The target is a DUF222 domain-containing protein from Nocardioidaceae, possibly a single domain of it: MRFTEHEMTVAVAAVAQQAFETLPGFMRRKVGASTWAELPKMDRYRLLSASSKLLIPGLTALPERPTVGATPEFSADEYAEAAETALRERVDRAEPGAWDATSDRKRRKQVEAAAVTLRAAVEAMPHRQDPDALIVPDHL

The starting antibody Fv, with heavy (HC) and light (LC) chains each numbered sequentially: VH: EVQLQQSGAELVKPGASVKLSCTASGFEIIYYSMHWVKQRPEQGLEWIGRIFYLFDDTKYDPKFQGKATITADTSSNTAYLQLSSLTSEDTAVYYCARGSLMDYWGQGTTLTVSS VL: DIVLTQSQKFMSTSVGDRVSVTCKASQNVGSYLAWYQQKPGQSPKALIYSASSRHSGVPDRFTGSGSGTDFTLTISNVQSEDLAEYFCQQTHSFPLTFGGGTKLEIK

Backbone model:
């Protein structure tokens, strides 16, 4: 699905922040930060970059769904298919054929986790404006 | 306060390369696309390309593919435009601008390519 | 590439008048059209985004209208400080493109 730069940025930031803030408190204290706002700039950038590497391909792989005034809705199967597309691209870029060489059980677990992450990203996006105004200006 | 501070005027010879800079204050460039725009007297505005560091994505107008290289350094909050194999056609003012809305522009950098 | 045509290269007006600057896109850009003002010796300044939305600090006398292919920037109650060149820009598709500009002179 085509999303704007703003939609994608809000989604990545929300997922990265949530990933940090759901860590156990002792782990956050080890890095010297209890909240997202307390993270040093470079540590925030590492988390943002890591989150974008899955989210951008996954969000792009979602089907086109013209939605105005609401968050676009996708089925669990649509999230899973987009998640698998994004995971395959990442894994096979690093090592060709590696995704198909992974066990079905391990692939299923990875797809499940990534699909949850993609859903959280979409749900964090701002609502779309008027459909006559919603042609994506900066498509990735 | 949002500001984009561009590097100073450049006078270079044909065939050389130059690297122009655009330093942001009041925001973090990782969250915005950073655009470069060329303006020649009498010829209006030409979009060169943009970098979106967070997405690891750089786009160019095909006319500038191979001529221009856009990079960014998030630690210094600075975007760069490198122009190679300079000719007189590259003599222009070059602007950086923030985001797809281009709501803030740098002051411009004058590049003169002369023998 | 989407070509933006500003058919009027020069316009002359008086303080207090209403003027309209037009921009025509070679294909449908929806509402993804922006307007910029460039005063002599200055950088461009953003006026309008999404065809009709004013940027913060832009006076109400600047009004954007249109969608699809035909767009208008209207300046009501023109002031002497409105002496500038006005550019439209589409943000619908890469490469991003600008109109050729319209120079507004105030008499």
């Amino acid at each position: 699905m085509r999303f704007t730069e703003h939609e994608m940025t809000v989604a990545v930031a929300a997922v990265a922040q949530q990933a940090f803030e759901t860590l156990p408190g002792f782990m956050r204290r080890k890095v010297g930060a209890s909240t997202w706002a307390e993270l040093p700039k470079m540590d925030r950038y590492r988390l943002l970059s890591a989150s974008s590497k899955l989210l951008i391909p996954g969000l792009t792989a979602l089907p086109e769904r013209p939605t105005v005034g609401a968050t676009p809705e996708f089925s669990a199967d649509e999230y899973a298919e987009a998640a698998e597309t994004a995971l395959r691209e990442r894994v096979d870029r690093a090592e060709p054929g590696a995704w198909d060489a992974t066990s079905d059980r391990k692939r299923r677990k990875q797809v499940e986790a990534a699909a949850v992450t993609l859903r959280a990203a979409v749900e964090a996006m701002p609502h779309r404006q008027d459909p006559d105004a919603l042609i994506v200006p900066d498509h990735l | 306060e949002v500001q984009l501070q561009q590097s100073g005027a450049e006078l270079v010879k044909p065939g050389a390369s130059v690297k122009l800079s655009c330093t942001a204050s009041g925001f973090e460039i990782i969250y915005y696309s950073m655009h470069w725009v060329k303006q020649r007297p009498e010829q209006g505005l030409e979009w060169i390309g943009r970098i979106f560091y967070l997405f690891d994505d750089t786009k160019y107008d095909p006319k500038f593919q191979g001529k221009a290289t856009i990079t960014a350094d998030t630690s210094s909050n600075t975007a760069y435009l490198q122009l190679s194999s300079l000719t007189s056609e590259d003599t222009a003012v070059y602007y950086c601008a923030r985001g797809s809305l281009m709501d803030y522009w740098g002051q411009g950098t004058t590049l003169t390519v002369s023998s | 590439d989407i070509v933006l045509t500003q058919s009027q290269k020069f316009m002359s007006t008086s303080v207090g008048d209403r003027v309209s600057v037009t921009c025509k896109a070679s294909q449908n850009v929806g509402s993804y059209l922006a307007w910029y003002q460039q005063k002599p010796g200055q950088s461009p300044k953003a006026l309008i985004y999404s065809a009709s939305s004013r940027h913060s600090g832009v006076p109400d006398r600047f009004t954007g209208s249109g969608s699809g292919t035909d767009f208008t920037l209207t300046i009501s109650n023109v002031q002497s400080e409105d002496l500038a060149e006005y550019f439209c820009q589409q943000t619908h598709s890469f490469p991003l493109t600008f109109g050729g500009g319209t120079k507004l002179e105030i008499k």

All structures and outcomes here are computed predictions, untested by experiment.

What happens with HC E28W, HC S33Y and LC F94H? The candidate ranks far worse than the starting design and cannot be placed reliably on the target. Originally, HC E28 in CDR-H1 forms a salt bridge with target R44 and hydrogen-bonds to target Y45, while HC S33 hydrogen-bonds to target E5. Large aromatics probably cannot reproduce these polar links. LC F94 only grazes target H139.

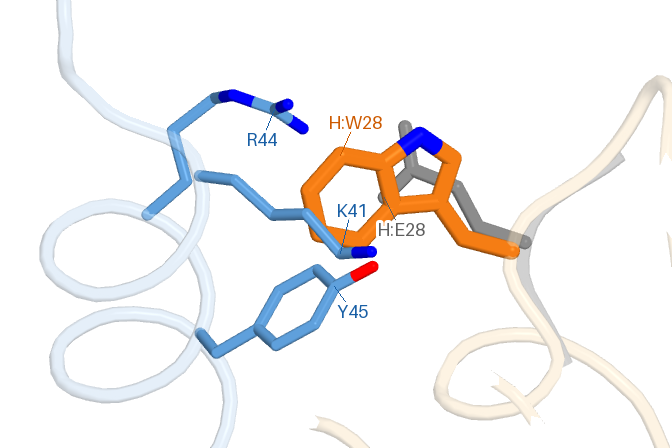
HC E28W is overlaid on the earlier pose near target K41, R44 and Y45, with the old side chain gray, the new one orange and target residues blue. In every panel, a dashed line is a polar contact in that particular model; some don't hold up in repeat predictions, and the text doesn't count them.

How do HC S33N, HC F55N and LC L96K fare? They are predicted to weaken binding greatly, leaving the binder's position uncertain. HC F55 in CDR-H2 rests against target M8, I56 and L140, a hydrophobic patch that polar asparagine would cover poorly. Asparagine may also disturb the bond from HC S33 to target E5. LC L96 has no lasting contact to lose.

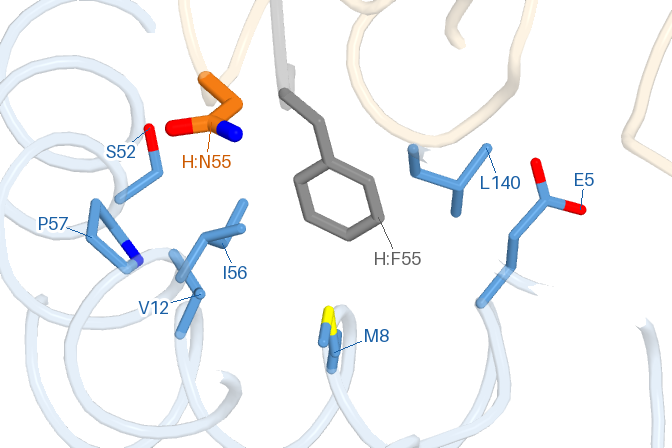
HC F55N is shown with target M8, V12, I56 and L140.

What about HC R50Y, LC S31G and LC S93D? This candidate ranks worse, with no dependable binding geometry. Tyrosine lacks the positive charge that pairs HC R50 with target E5, a plausible cost. LC S31 in CDR-L1 hydrogen-bonds to the backbone of target D132, and glycine could loosen that arrangement. LC S93 makes no regular contact.

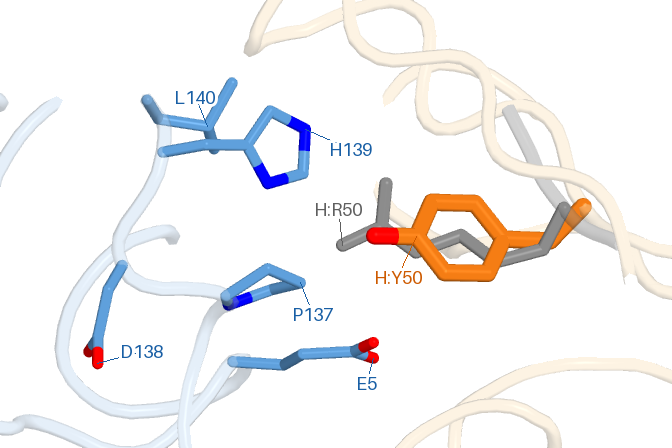
HC R50Y is shown with target E5, D138, H139 and L140.

Where do HC F52L, HC L54Y and LC L96F lead? Affinity is expected to fall sharply, and no clear placement emerges. In CDR-H2, HC F52 lies against target E5, while HC L54 nestles among target T9, V12 and L48 and hydrogen-bonds through its backbone to target S52. A rigid tyrosine ring may not fit there, though the other substitutions could contribute.

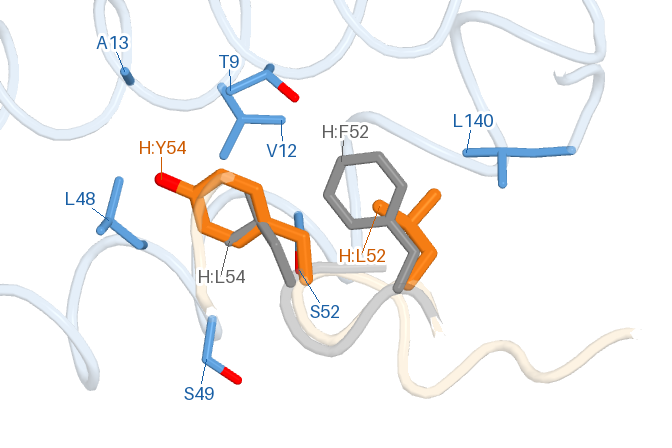
HC L54Y and F52L are overlaid on the earlier pose near target T9, V12, L48 and S52.

How does the design respond to HC S33N, HC L54W and LC S31K? It ranks far worse, and its docking is unresolved. Tryptophan brings still more bulk to the site beside target V12 and L48. The serines that bond to target E5 and D132 are also replaced, so crowding is only one possible cause.

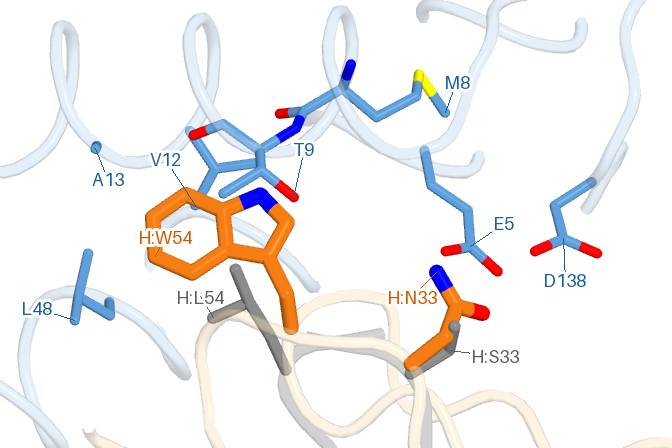
HC L54W and S33N are overlaid on the earlier pose near target E5, T9, V12 and L48.

What follows from HC E28D, LC S31N and LC T91D? Binding is predicted to weaken markedly, without a trustworthy model of the complex. Aspartate keeps the charge of HC E28 but is one carbon shorter, so it may fall short of target R44 and Y45. Meanwhile, the LC changes alter the residue beside target D132 and add charge at CDR-L3 position 91, which had no stable contact.

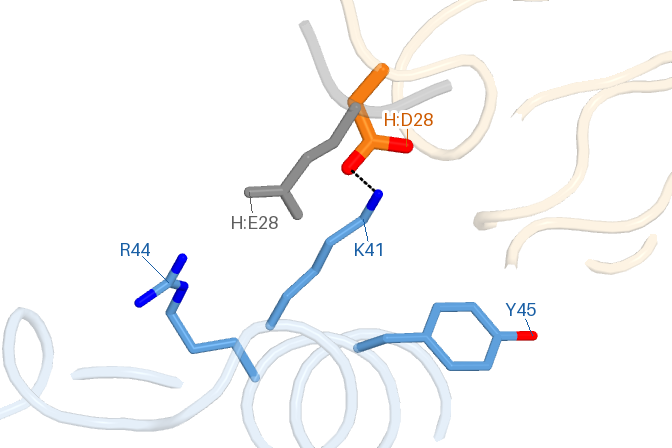
HC E28D is shown with target K41, R44 and Y45.

What do HC Y31W, HC L54P and LC G30P do? The candidate ranks far worse, and how it would sit is unclear. HC Y31 leans on target T9 and L48, where tryptophan needs more room. Proline restricts the backbone and lacks an amide hydrogen, which could upset the bond between HC position 54 and target S52. LC G30 merely skims target D132.

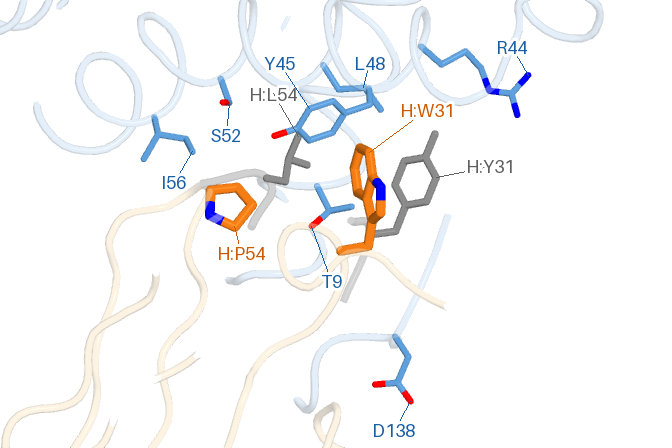
HC Y31W and L54P are shown with target T9, Y45, L48 and S52.

And HC Y31W with HC F55Y and HC S100G? These are expected to reduce affinity greatly, yielding no convincing complex. Besides enlarging HC Y31, they bring a hydroxyl to the nonpolar patch around target M8 and I56, where it may lack a partner. Glycine also removes the CDR-H3 side chain that lies against target D138.

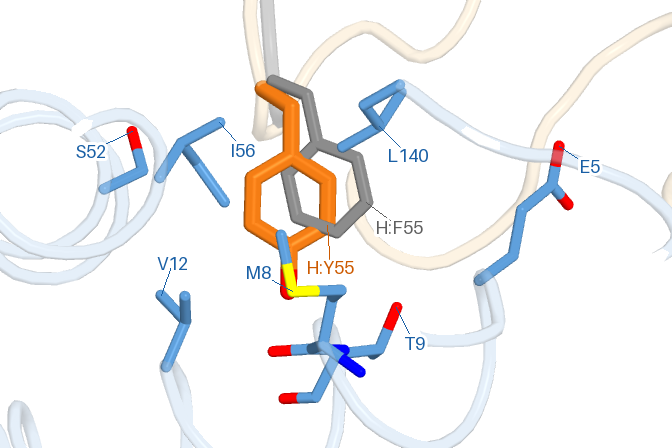
HC F55Y is overlaid on the earlier pose near target M8, V12, I56 and L140.

How does a candidate with HC S100F, LC V29M and LC F94I compare? It ranks far worse, with its orientation in doubt. A large nonpolar ring may be poorly suited to the place HC S100 occupies beside acidic target D138. The two LC residues had little or no target contact, although they could affect loop shape.

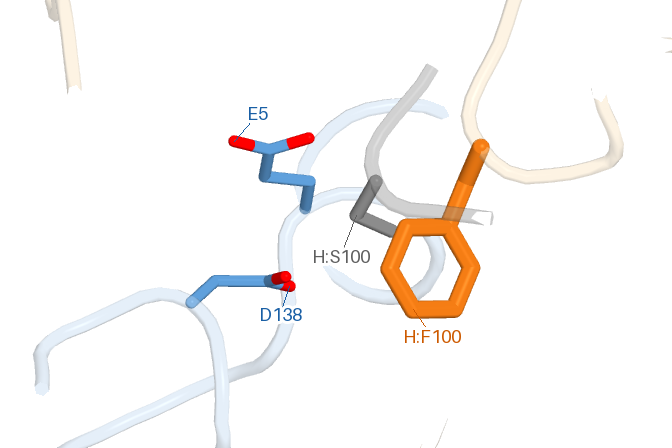
HC S100F is shown with target E5 and D138.

What comes of LC V29I, LC S53N and LC H92K? Together they are predicted to strengthen binding, and all three are carried forward. LC positions 29 and 53 have no persistent contact before or after. LC H92 brushed target R2, whereas the lysine lightly meets target D132, L134 and I135, a stretch whose acidity may suit it.

The binder also shifts, bringing HC I30 against target L48 and framework residue HC S75 against target M42. That added packing may explain the gain, but no single substitution can be credited.

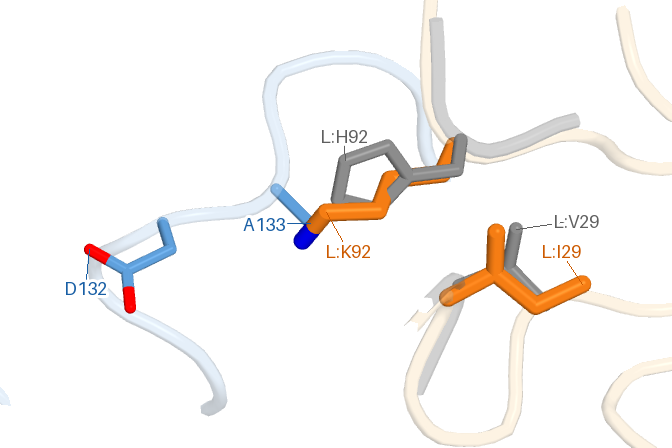
LC H92K and V29I are shown near target D132 and A133, with the old binder overlaid on the new pose.

What if HC E28D, HC I30D and LC S93R are added? The result ranks far worse than the best design so far and cannot be positioned with confidence. HC I30 covers target Y45 and L48, a nonpolar surface where aspartate would be costly to bury. Shortening HC E28 again puts the salt bridge to target R44 at risk. LC S93 had only slight contact with target I135.

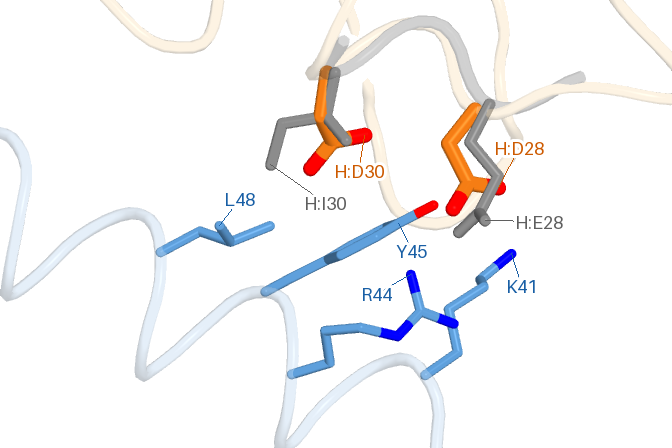
HC E28D and I30D are overlaid on the earlier pose near target R44, Y45 and L48.

What does HC G99K do alone? It is predicted to weaken binding severely, and the modelled arrangement becomes unreliable. HC G99 in CDR-H3 just reaches target D138, so lysine might seem a natural partner. The outcome suggests instead that there is no room for a long side chain, or that the loop needs glycine's backbone freedom.

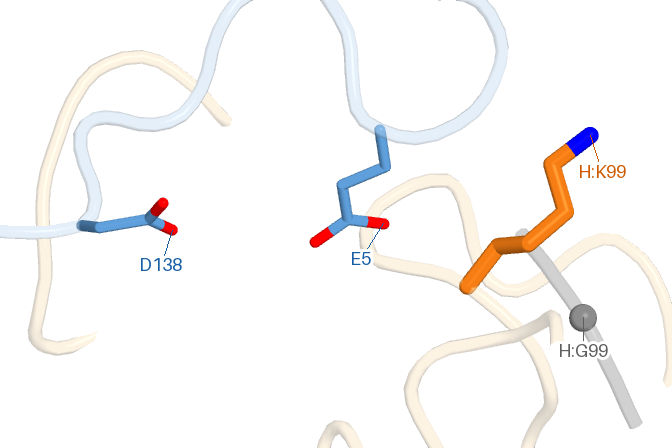
HC G99K is shown with target E5 and D138.

How about LC Y32A by itself? It is expected to enhance affinity and is kept. In the best design so far, this CDR-L1 tyrosine hydrogen-bonds to target D130 and lies against target A133, while alanine makes no sustained contact. The contacts therefore do not explain the gain. Perhaps the ring constrained how the rest of the binder could settle.

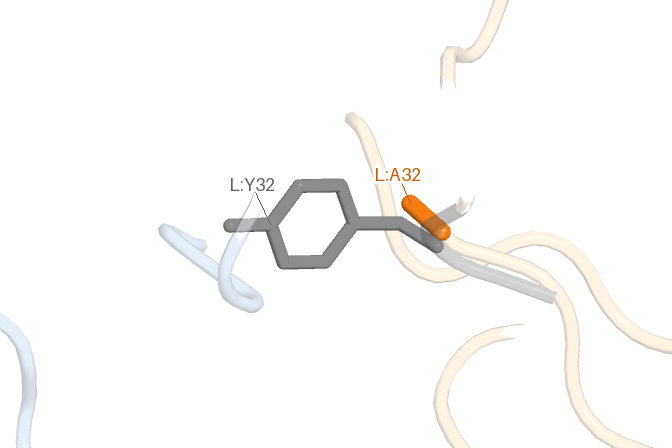
LC Y32A is shown with the old binder overlaid on the new pose and no target residue close enough to draw.

What is the effect of HC D57P, HC S100D and LC S31Q? The candidate ranks worse than the best design so far. HC S100 only grazed target E5 and V136, but aspartate presses against target E5 and L134, and the like charges probably repel. HC P57 gives up the aspartate's contact with target L140, and HC L54 loses its packing against target V12.

LC Q31 stays in light contact with target D130 and D132, as serine did. A new salt bridge from LC K92 to target D132 apparently does not compensate for the losses.

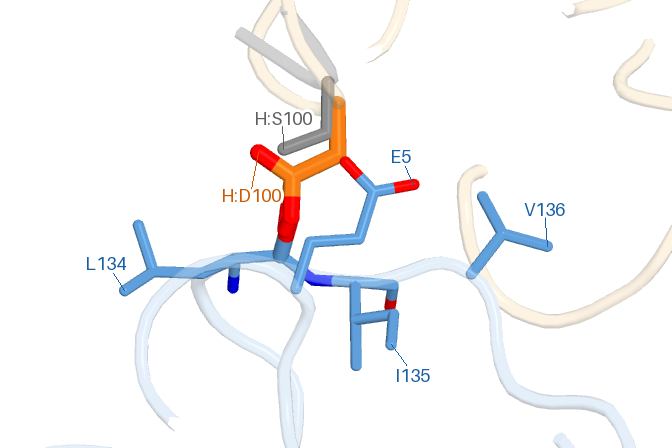
HC S100D is shown with target E5, L134, I135 and V136.

How do HC Y53D, HC L54M and HC K59I turn out? These CDR-H2 substitutions rank better and are retained. HC M54 keeps leucine's packing against target V12 and L48 and its backbone bond to target S52, while trading packing on S52 for target T9. Neighboring HC F55 gains contact with target V12 and S52.

HC positions 53 and 59 lose their faint contacts with target S49 and H139, respectively. Flexible methionine may fit where rings and proline seemingly did not, but its contribution is not isolated.

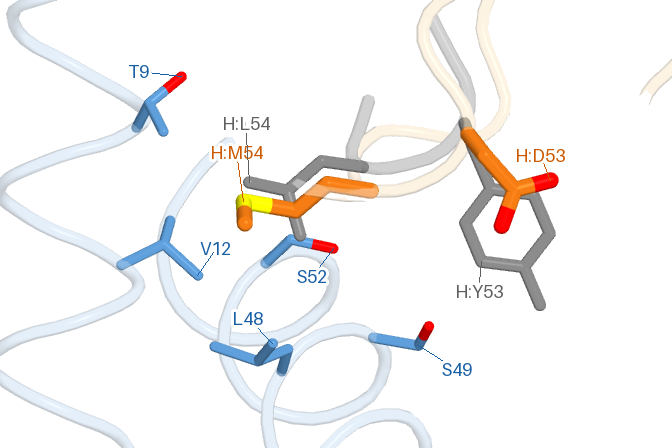
HC L54M and Y53D are shown with target T9, V12, L48, S49 and S52.

The best design overall carries HC Y53D, L54M and K59I with LC V29I, Y32A, S53N and H92K. It ranks far better than the start, and its interface is predicted with confidence.

Its sequence is: VH: EVQLQQSGAELVKPGASVKLSCTASGFEIIYYSMHWVKQRPEQGLEWIGRIFDMFDDTIYDPKFQGKATITADTSSNTAYLQLSSLTSEDTAVYYCARGSLMDYWGQGTTLTVSS VL: DIVLTQSQKFMSTSVGDRVSVTCKASQNIGSALAWYQQKPGQSPKALIYSASNRHSGVPDRFTGSGSGTDFTLTISNVQSEDLAEYFCQQTKSFPLTFGGGTKLEIK

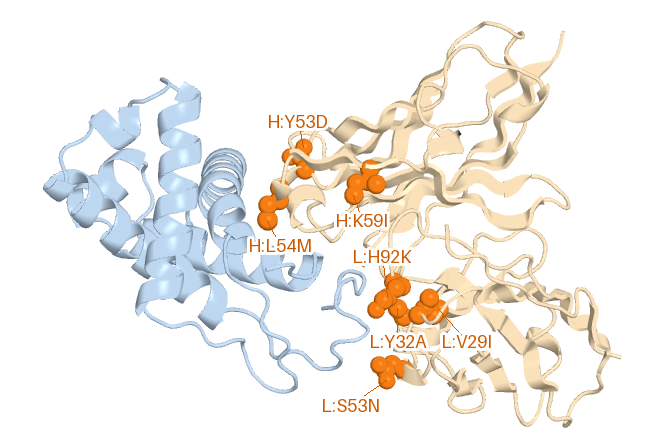
The final complex has the target in pale blue, the binder in pale orange and side chains that differ from the start as orange spheres.

The predictions favor a heavy chain that covers the target's helices with well-fitted hydrophobic side chains. That means methionine or leucine at HC 54 beside target V12 and L48, phenylalanine at HC 55 against target M8, V12 and I56, and isoleucine at HC 30 over target Y45 and L48. Around these, they favor HC E28 reaching target R44 and Y45, HC Y31 contacting target R44 and L48, and HC S33, R50 and F52 surrounding target E5. Most of these positions were changed only in combination, so their individual roles remain inferences.

Near the target's C-terminal loop, the predictions favor glycine at HC 99, serine at HC 100 and alanine over tyrosine at LC 32, with LC S31 hydrogen-bonding to target D130. They disfavor lysine at HC 99 and, less directly, rings at HC 54, polar groups on the hydrophobic patch, a shorter acid at HC 28 and added negative charge beside target E5.